# Mutating a nanobody against an Eikenella corrodens DUF551 protein

Target, the DUF551 domain-containing protein from Eikenella corrodens: MTPEGIERERRAFESWYSRAYLPAAAHGRTFSKYQAGTYRLQHVQDAWQAWQARAAQSEWISVEDRLPEYKNDREQFLIMCQWKREPKTYFYKTSRLLKMLDHIYFDSEPCGADVIYWQPLPAPPTTNPAA

Starting nanobody binder, numbered sequentially along its chain: QVQLVESGGGLAQAGGSLRLSCAASGRTSSISLMAWFRQPPGKEREFVAAGRWSDGSTYYADSVKGRFTISRDNAKNTVYLQMNSLKPEDTAVYYCAAFRKPKDSGNGYRAYWGQGTQVTVSS

In silico complex, binder last:
């Protein structure tokens, strides 16, 4: 996600948080941040991290629109693939990005299918927290 | 939506030649690069050769330089791989790939793959 995309999500989050938990005249320090951009109030920071995780997990992105930023050949993504011979059927798998020359693309192991959508992997489930 | 069909594979003797073809159809606008990959038995798929659409540049894996030549026809929807001086190590399923630029300009491309053609080189 670009810095501009992060700022857009941050604005949406703060608007939602204000509606959900504070009156319209929200306390002026609710969204105050350290220099590095972390919220000073821990419960706001926790909510922001949850917001980002849910937003990342809920969006399928078309490979016709964009691909993720290439960082390395180990980062994994959830991909939706369409069978060439049975185009009404889809399957899901994890995949990494590969680089050939200046071209970045998904590593699609089965050659009978095309990658059509992707999203970041969901965060792993937390360990069973104490009730 | 790009469909790729490979042909021209088969059996060859060591030292022989084969010519592979890959015909692209469908939405072929914005193809930036066409390439050949191969998957030897029991190994991961590896790069063989690529041809850049915009300027015709060609690129080869070290293992095939001087023996293989990638080319395309004037219609620019078909690429060829001329494989000379074949070795048993060239035995693999050969896949054609096309890389198409998406709407947003990042450095990502959508890859389309053919179903592959078998090349077997006997000693």

All structures and binding outcomes here come from prediction, not measurement.

## The binder's CDR3 loop

Candidate 1. Which way does affinity move with Gly108Phe + Tyr109Leu + Arg110Asn in the binder?

Prediction: Downward from the starting design, which remains the running best. Tyr109 lay against target His103 and hydrogen-bonded, backbone to backbone, with target Ile104; Arg110 formed a salt bridge with target Glu64. The variant has no reliable pose, and no single mutation can be blamed.

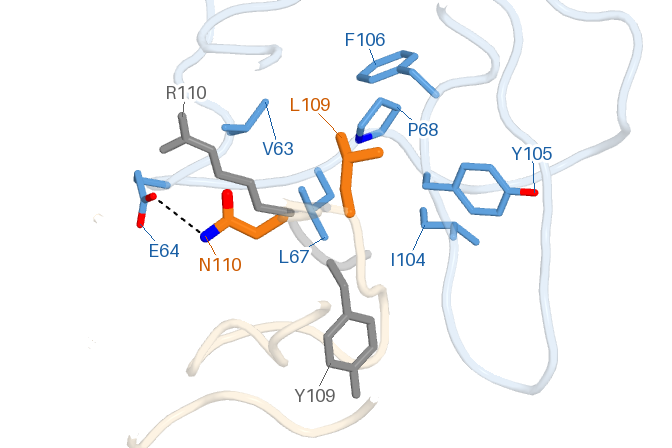
Tyr109Leu and Arg110Asn near target Glu64 and Ile104, with old side chains gray, new ones orange and target residues blue. Only one of the repeated predictions is pictured each time, with dashes for its possible hydrogen bonds; a bond that most other predictions lack is treated as absent in the text.

Candidate 2. Is binding increased, decreased or unchanged by Phe99Leu?

Prediction: Decreased. Phe99 rests against target Met100, His103 and Tyr105, and with leucine the complex becomes uncertain. Leucine is also hydrophobic, so the ring's size and flat face probably matter in this arrangement.

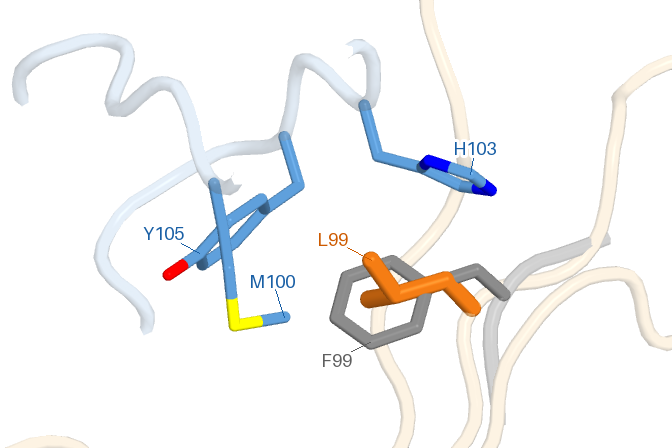
Phe99Leu with target Met100, His103 and Tyr105.

Candidate 3. Would Lys103Arg + Ser105Gly + Ala111Leu make the binder better?

Prediction: Probably, yes; this becomes the running best. Arg103 keeps the backbone hydrogen bond to target Glu64 and adds a salt bridge to target Asp65. Leu111 offers target Tyr105 more hydrophobic surface than alanine did, while position 105 makes no lasting contact before or after. Either the charge pairing or the packing could explain the gain.

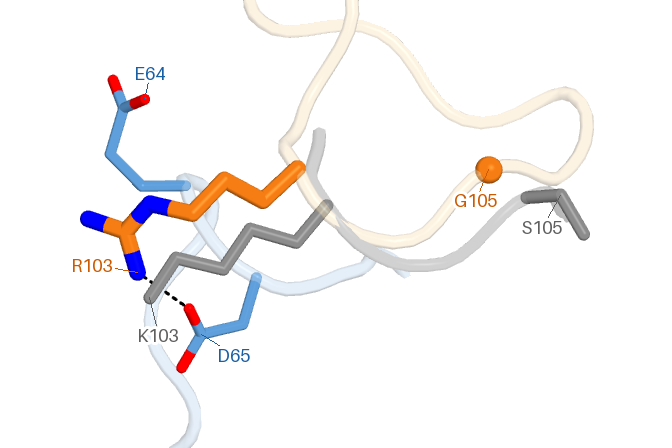
Lys103Arg and Ser105Gly with target Glu64 and Asp65.

## Around target Leu101 and Glu64

Candidate 4. How would you characterise the binding outcome of Tyr59Val?

Prediction: Impaired binding. In CDR2, valine still meets target Leu101, though presumably over less area than tyrosine. Elsewhere, contacts rearrange, and binder Arg45 loses its salt bridge to target Glu109.

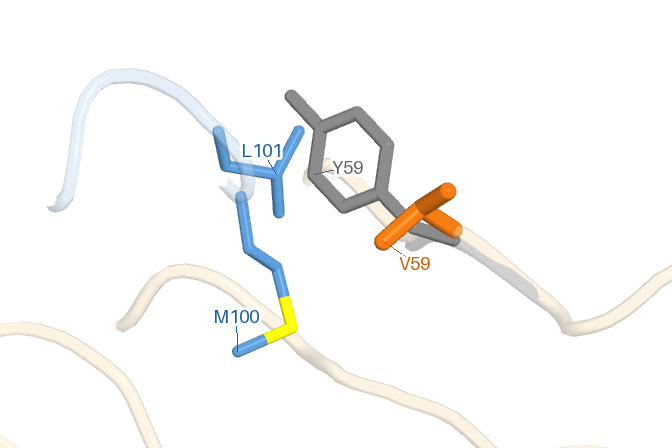
Tyr59Val with target Met100 and Leu101, the old binder superimposed on the new pose.

Candidate 5. Is the interaction likely to be reinforced by Arg27Leu + Asn107Gly + Arg110Gln?

Prediction: No, likely undermined. Both arginines give up salt bridges to target Glu64, although Gln110 still touches target Val63. Gly107 loses asparagine's packing and backbone hydrogen bond with target Ile104. These losses come together, so their separate costs are unknown.

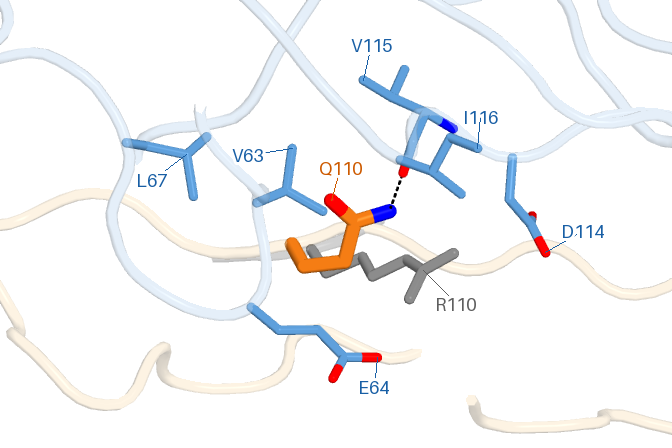
Arg110Gln with target Val63, Glu64 and Val115.

Candidate 6. Does Arg27Gly + Tyr59His + Leu111Phe represent an improvement in binding?

Prediction: No, a regression. His59 and Phe111 maintain contact with target Leu101 and Tyr105, respectively, but Gly27 cannot pair with target Glu64. Binder Pro102 and Asp104 also lose contacts along that acidic loop, suggesting a looser hold there.

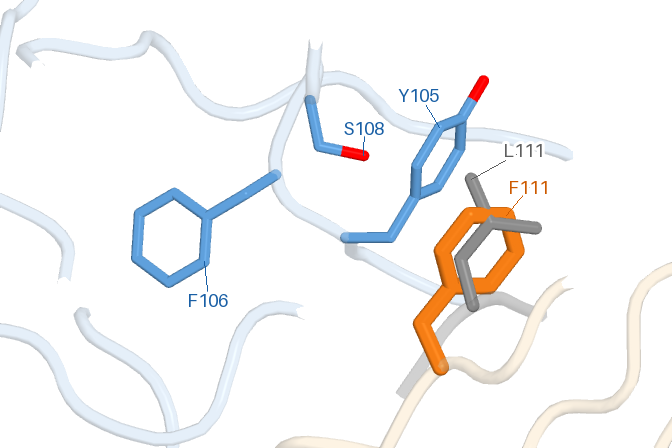
Leu111Phe with target Tyr105, Phe106 and Ser108.

Candidate 7. In which direction does affinity move with Phe99Asn + Pro102Lys + Gly108Leu?

Prediction: Sharply downward. No dependable pose emerges. The mutations remove the ring beside target His103, replace a rigid proline resting on target Glu64, and add bulk where glycine grazed target Leu67 and Ile104. Any of these could disturb CDR3.

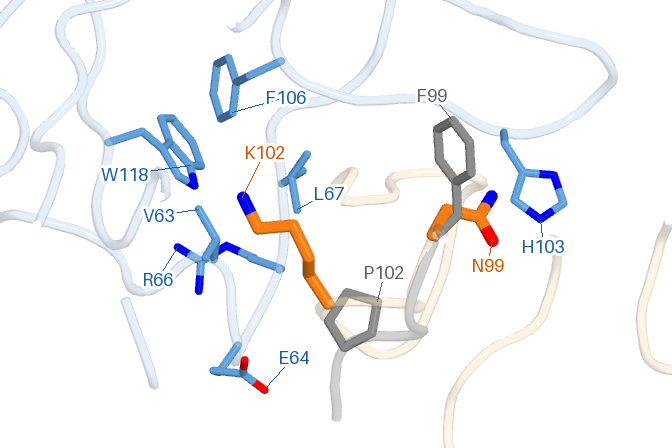
Pro102Lys and Phe99Asn near target Glu64 and His103, the variant superimposed on the earlier pose.

## Around target His103 and Ile104

Candidate 8. Classify the effect of Ser32Ala on binding as increased, decreased or unchanged.

Prediction: Decreased. Ser32, in CDR1, hydrogen-bonds to target His103. Alanine removes only the hydroxyl, yet the pose becomes unreliable, suggesting that this small polar contact helps position the binder.

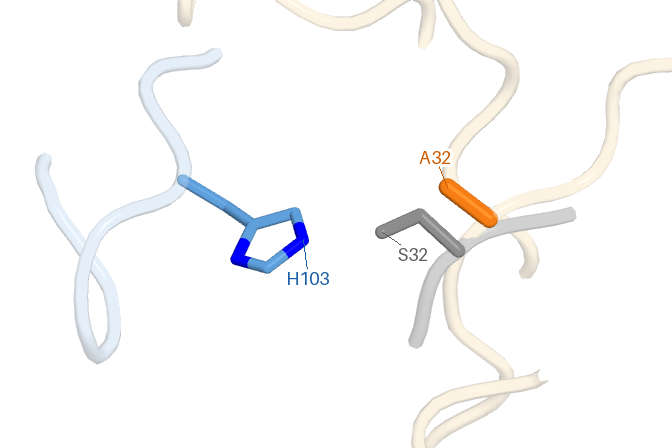
Ser32Ala beside target His103.

Candidate 9. Would Arg27Lys + Tyr59Asn + Asn107Gly give a better binder?

Prediction: Probably not; it looks worse. Lysine preserves the charge that paired with target Glu64, but the side chains that covered target Leu101 and Ile104 shrink or vanish. Without a trustworthy pose, the new contacts are unknown.

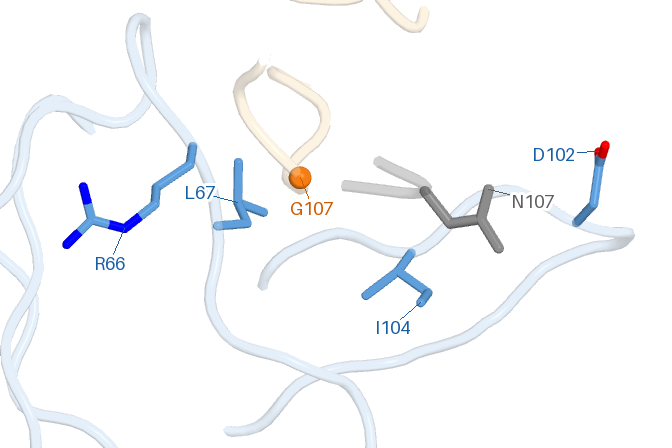
Asn107Gly near target Asp102 and Ile104, the variant superimposed on the earlier pose.

Candidate 10. What is the binding outcome of Ser32Arg?

Prediction: Impaired binding. Arginine only brushes target His103, and serine's hydrogen bond is gone. Together with the alanine result, this suggests the site needs a short polar group at the right distance.

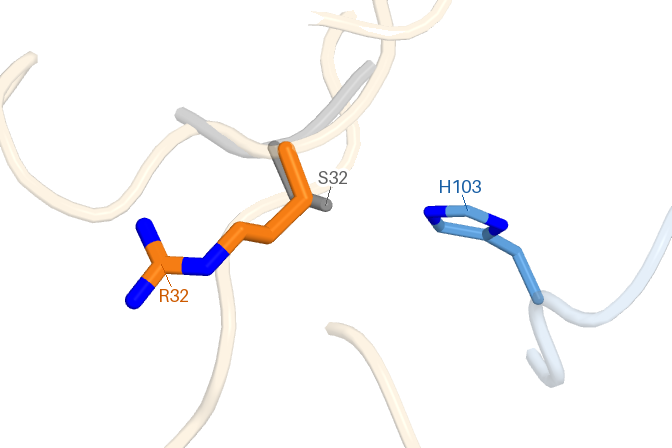
Ser32Arg beside target His103.

Candidate 11. Is Leu33Tyr + Ala35Phe + Asn107Gln likely to reinforce the interaction?

Prediction: No, likely badly undermined. Leu33 sat against target Leu101 and His103, Ala35 just reached target Met100, and Asn107 lay along target Ile104. All three grow, so crowding may explain why no convincing complex forms.

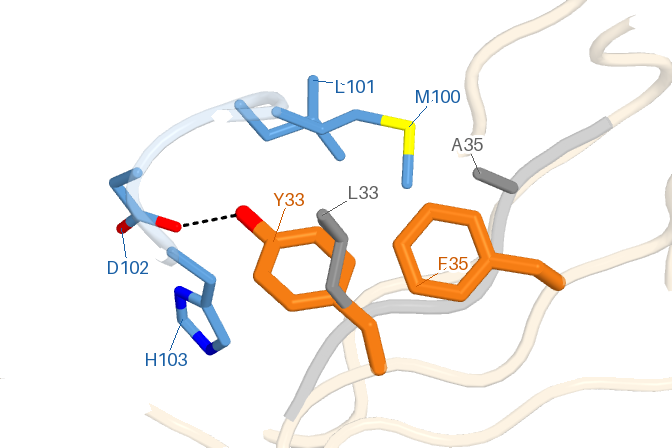
Leu33Tyr and Ala35Phe with target Met100, Leu101 and His103.

Candidate 12. Does Asp104Tyr + Asn107Gly + Gly108Asn improve binding?

Prediction: No, a regression. The backbones of Asp104 and Asn107 bonded to target Asp65 and Ile104, respectively, and the variant's placement is uncertain. Moving a flexible glycine and adding a bulky ring may reshape the loop that presents those backbone groups.

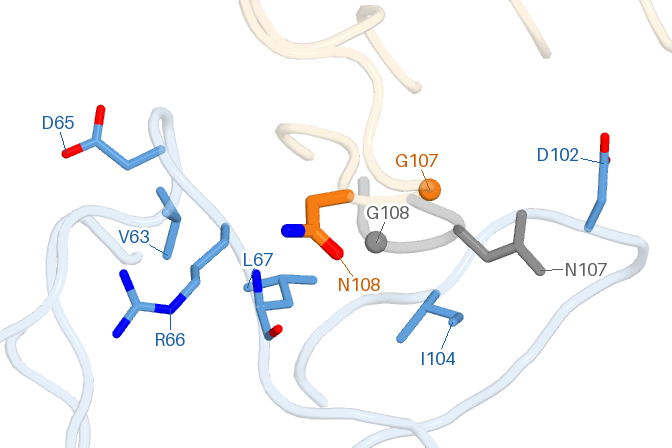
Gly108Asn and Asn107Gly near target Leu67, Asp102 and Ile104.

Candidate 13. Where does affinity go with Ser32Leu + Pro102Tyr + Gly108Lys?

Prediction: Steeply downward. Leucine cannot supply serine's hydrogen bond to target His103, and large side chains replace the proline and glycine near target Glu64 and Leu67. The model finds no reliable pose to show which matters most.

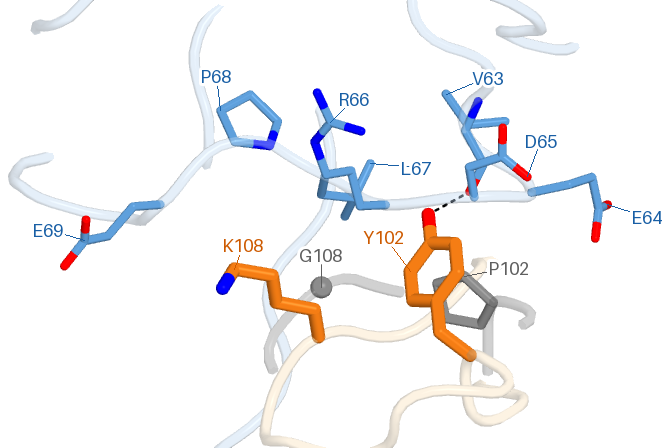
Pro102Tyr and Gly108Lys near target Glu64 and Leu67.

## CDR3 and the target's acidic residues

Candidate 14. Does Phe99Gly + Arg100Met + Tyr112Arg leave binding increased, decreased or unchanged?

Prediction: About unchanged, so the running best stays. Gly99 and Met100 only skim target His103, giving up the ring's packing and a salt bridge to target Glu64. However, the binder shifts: Arg112 forms a salt bridge with target Asp114, which tyrosine merely leaned on, binder Glu44 pairs with target Arg96, and binder Phe37 reaches target Tyr105. These contacts may compensate, making Phe99 dispensable in this altered pose.

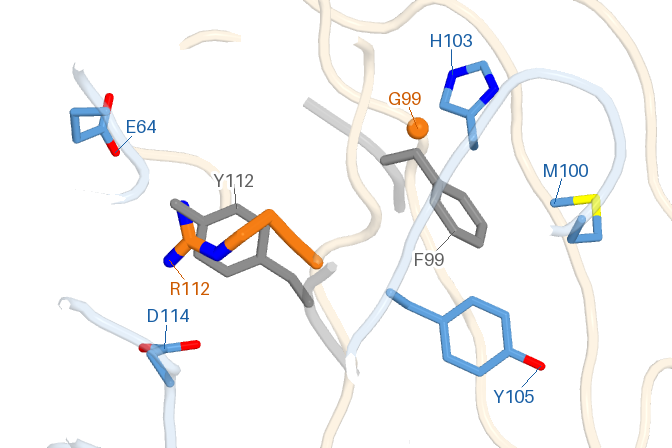
Phe99Gly and Tyr112Arg with target His103, Tyr105 and Asp114.

Candidate 15. Would Arg27Lys + Phe99Thr + Asn107His make the binder better?

Prediction: Probably not; it looks much worse. The original residues met target Glu64, the patch around His103, and Ile104, respectively; the variant has no credible pose. Losing the Phe99 ring without compensation is a plausible contributor, though it is not isolated here.

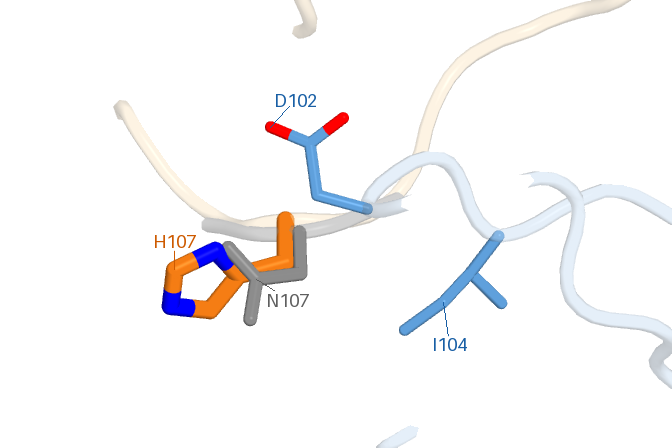
Asn107His near target Asp102 and Ile104.

Candidate 16. Characterise the binding outcome of Asp104Gly.

Prediction: Improved binding, and a new running best. The backbone hydrogen bond at position 104 switches from target Asp65 to Glu64. Glycine removes a negative charge beside an acidic loop and allows more backbone conformations; either could help.

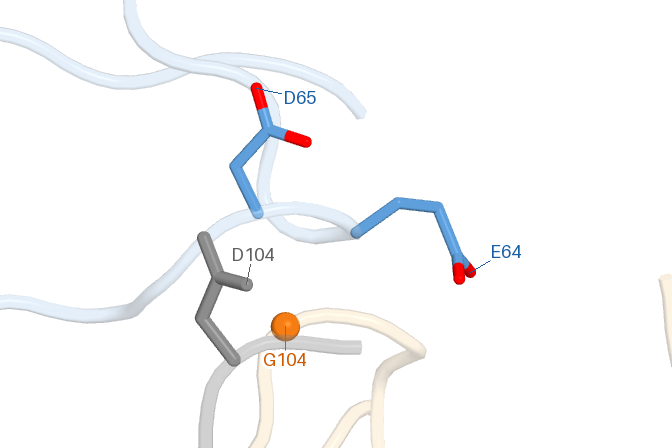
Asp104Gly with target Glu64 and Asp65.

Candidate 17. Is the interaction likely to be reinforced by Arg103Lys + Gly104Asp + Asn107Gly?

Prediction: No, likely strongly undermined. Lys103 keeps the backbone bond to target Glu64 but loses the packing and salt bridge that arginine now makes there. Asp104 sits close to the like charge of target Asp65, supporting the repulsion explanation, and Gly107 hardly reaches target Ile104.

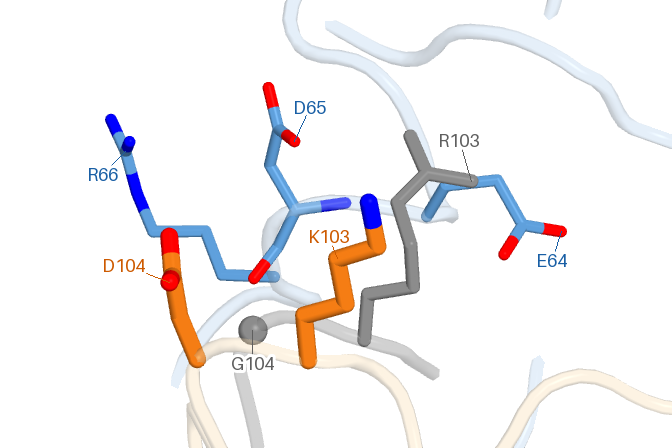
Arg103Lys and Gly104Asp with target Glu64, Asp65 and Arg66.

Candidate 18. Does Ser30Gly + Lys101Arg + Arg110Ile represent an improvement in binding?

Prediction: Yes, a large improvement, and it becomes the running best. Positions 30 and 101 have no persistent target contact before or after. Ile110 gives up arginine's salt bridge to target Glu64 and hydrogen bond to target Val115, and nestles against target Val63 and Glu64. Binder Asn107 also loses its backbone bond to target Ile104. A better hydrophobic fit may outweigh these losses, but the contacts do not fully explain the gain, and no mutation is tested alone.

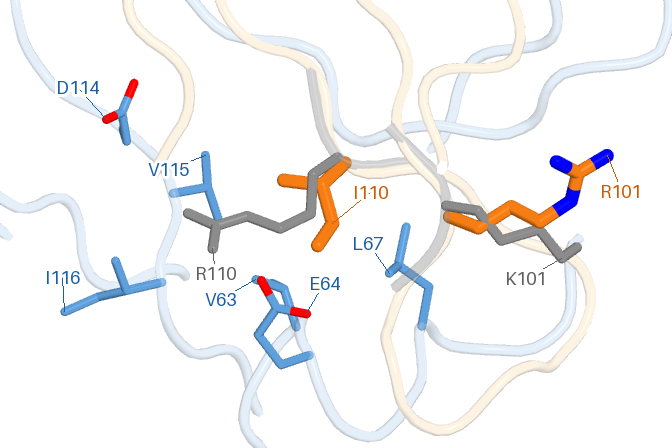
Arg110Ile and Lys101Arg with target Val63, Glu64 and Val115.

## The whole interface

Candidate 18 is the best overall, predicted to bind far better than the start, with a confidently modelled interface. It carries Ser30Gly + Lys101Arg + Lys103Arg + Asp104Gly + Ser105Gly + Arg110Ile + Ala111Leu.

Final sequence: QVQLVESGGGLAQAGGSLRLSCAASGRTSGISLMAWFRQPPGKEREFVAAGRWSDGSTYYADSVKGRFTISRDNAKNTVYLQMNSLKPEDTAVYYCAAFRRPRGGGNGYILYWGQGTQVTVSS

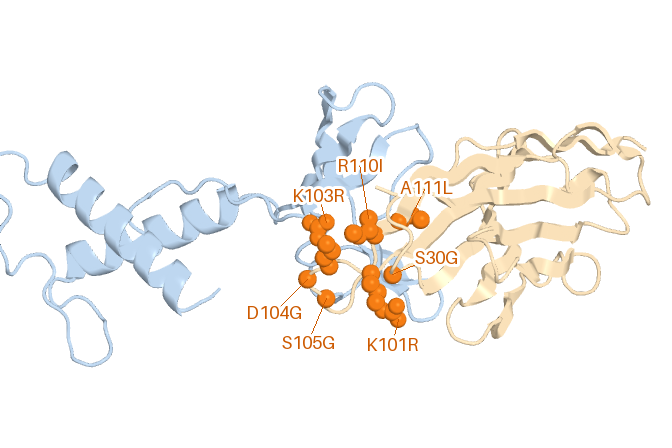
The final complex, target pale blue and binder pale orange, with side chains that differ from the start as orange spheres.

On the target's patch of Met100, Leu101, His103 and Tyr105, the predictions favor aromatic binder residues at 59 and, in this pose, 99, with a small hydroxyl-bearing serine at 32. Leu33, Leu111 and framework Phe37 and Phe47 complete that packing. Binder Tyr109 bonds to the backbone of target Ile104, Arg52 pairs with target Asp102, and Arg45 and Trp113 hold the target loop from Ser108 to Pro110.

At target Val63, Glu64 and Asp65, they favor glycine at binder position 104. The best design also places arginines at 100 and 103, proline at 102 and a hydrophobic isoleucine at 110, though none is tested singly.

They disfavor negative charge at 104, loss of the Ser32 hydroxyl, and smaller side chains at 59 or 99 without compensating contacts. Replacing Asn107 or enlarging positions 33, 35, 102 or 108 also warrants caution, although that evidence comes only from combined mutations.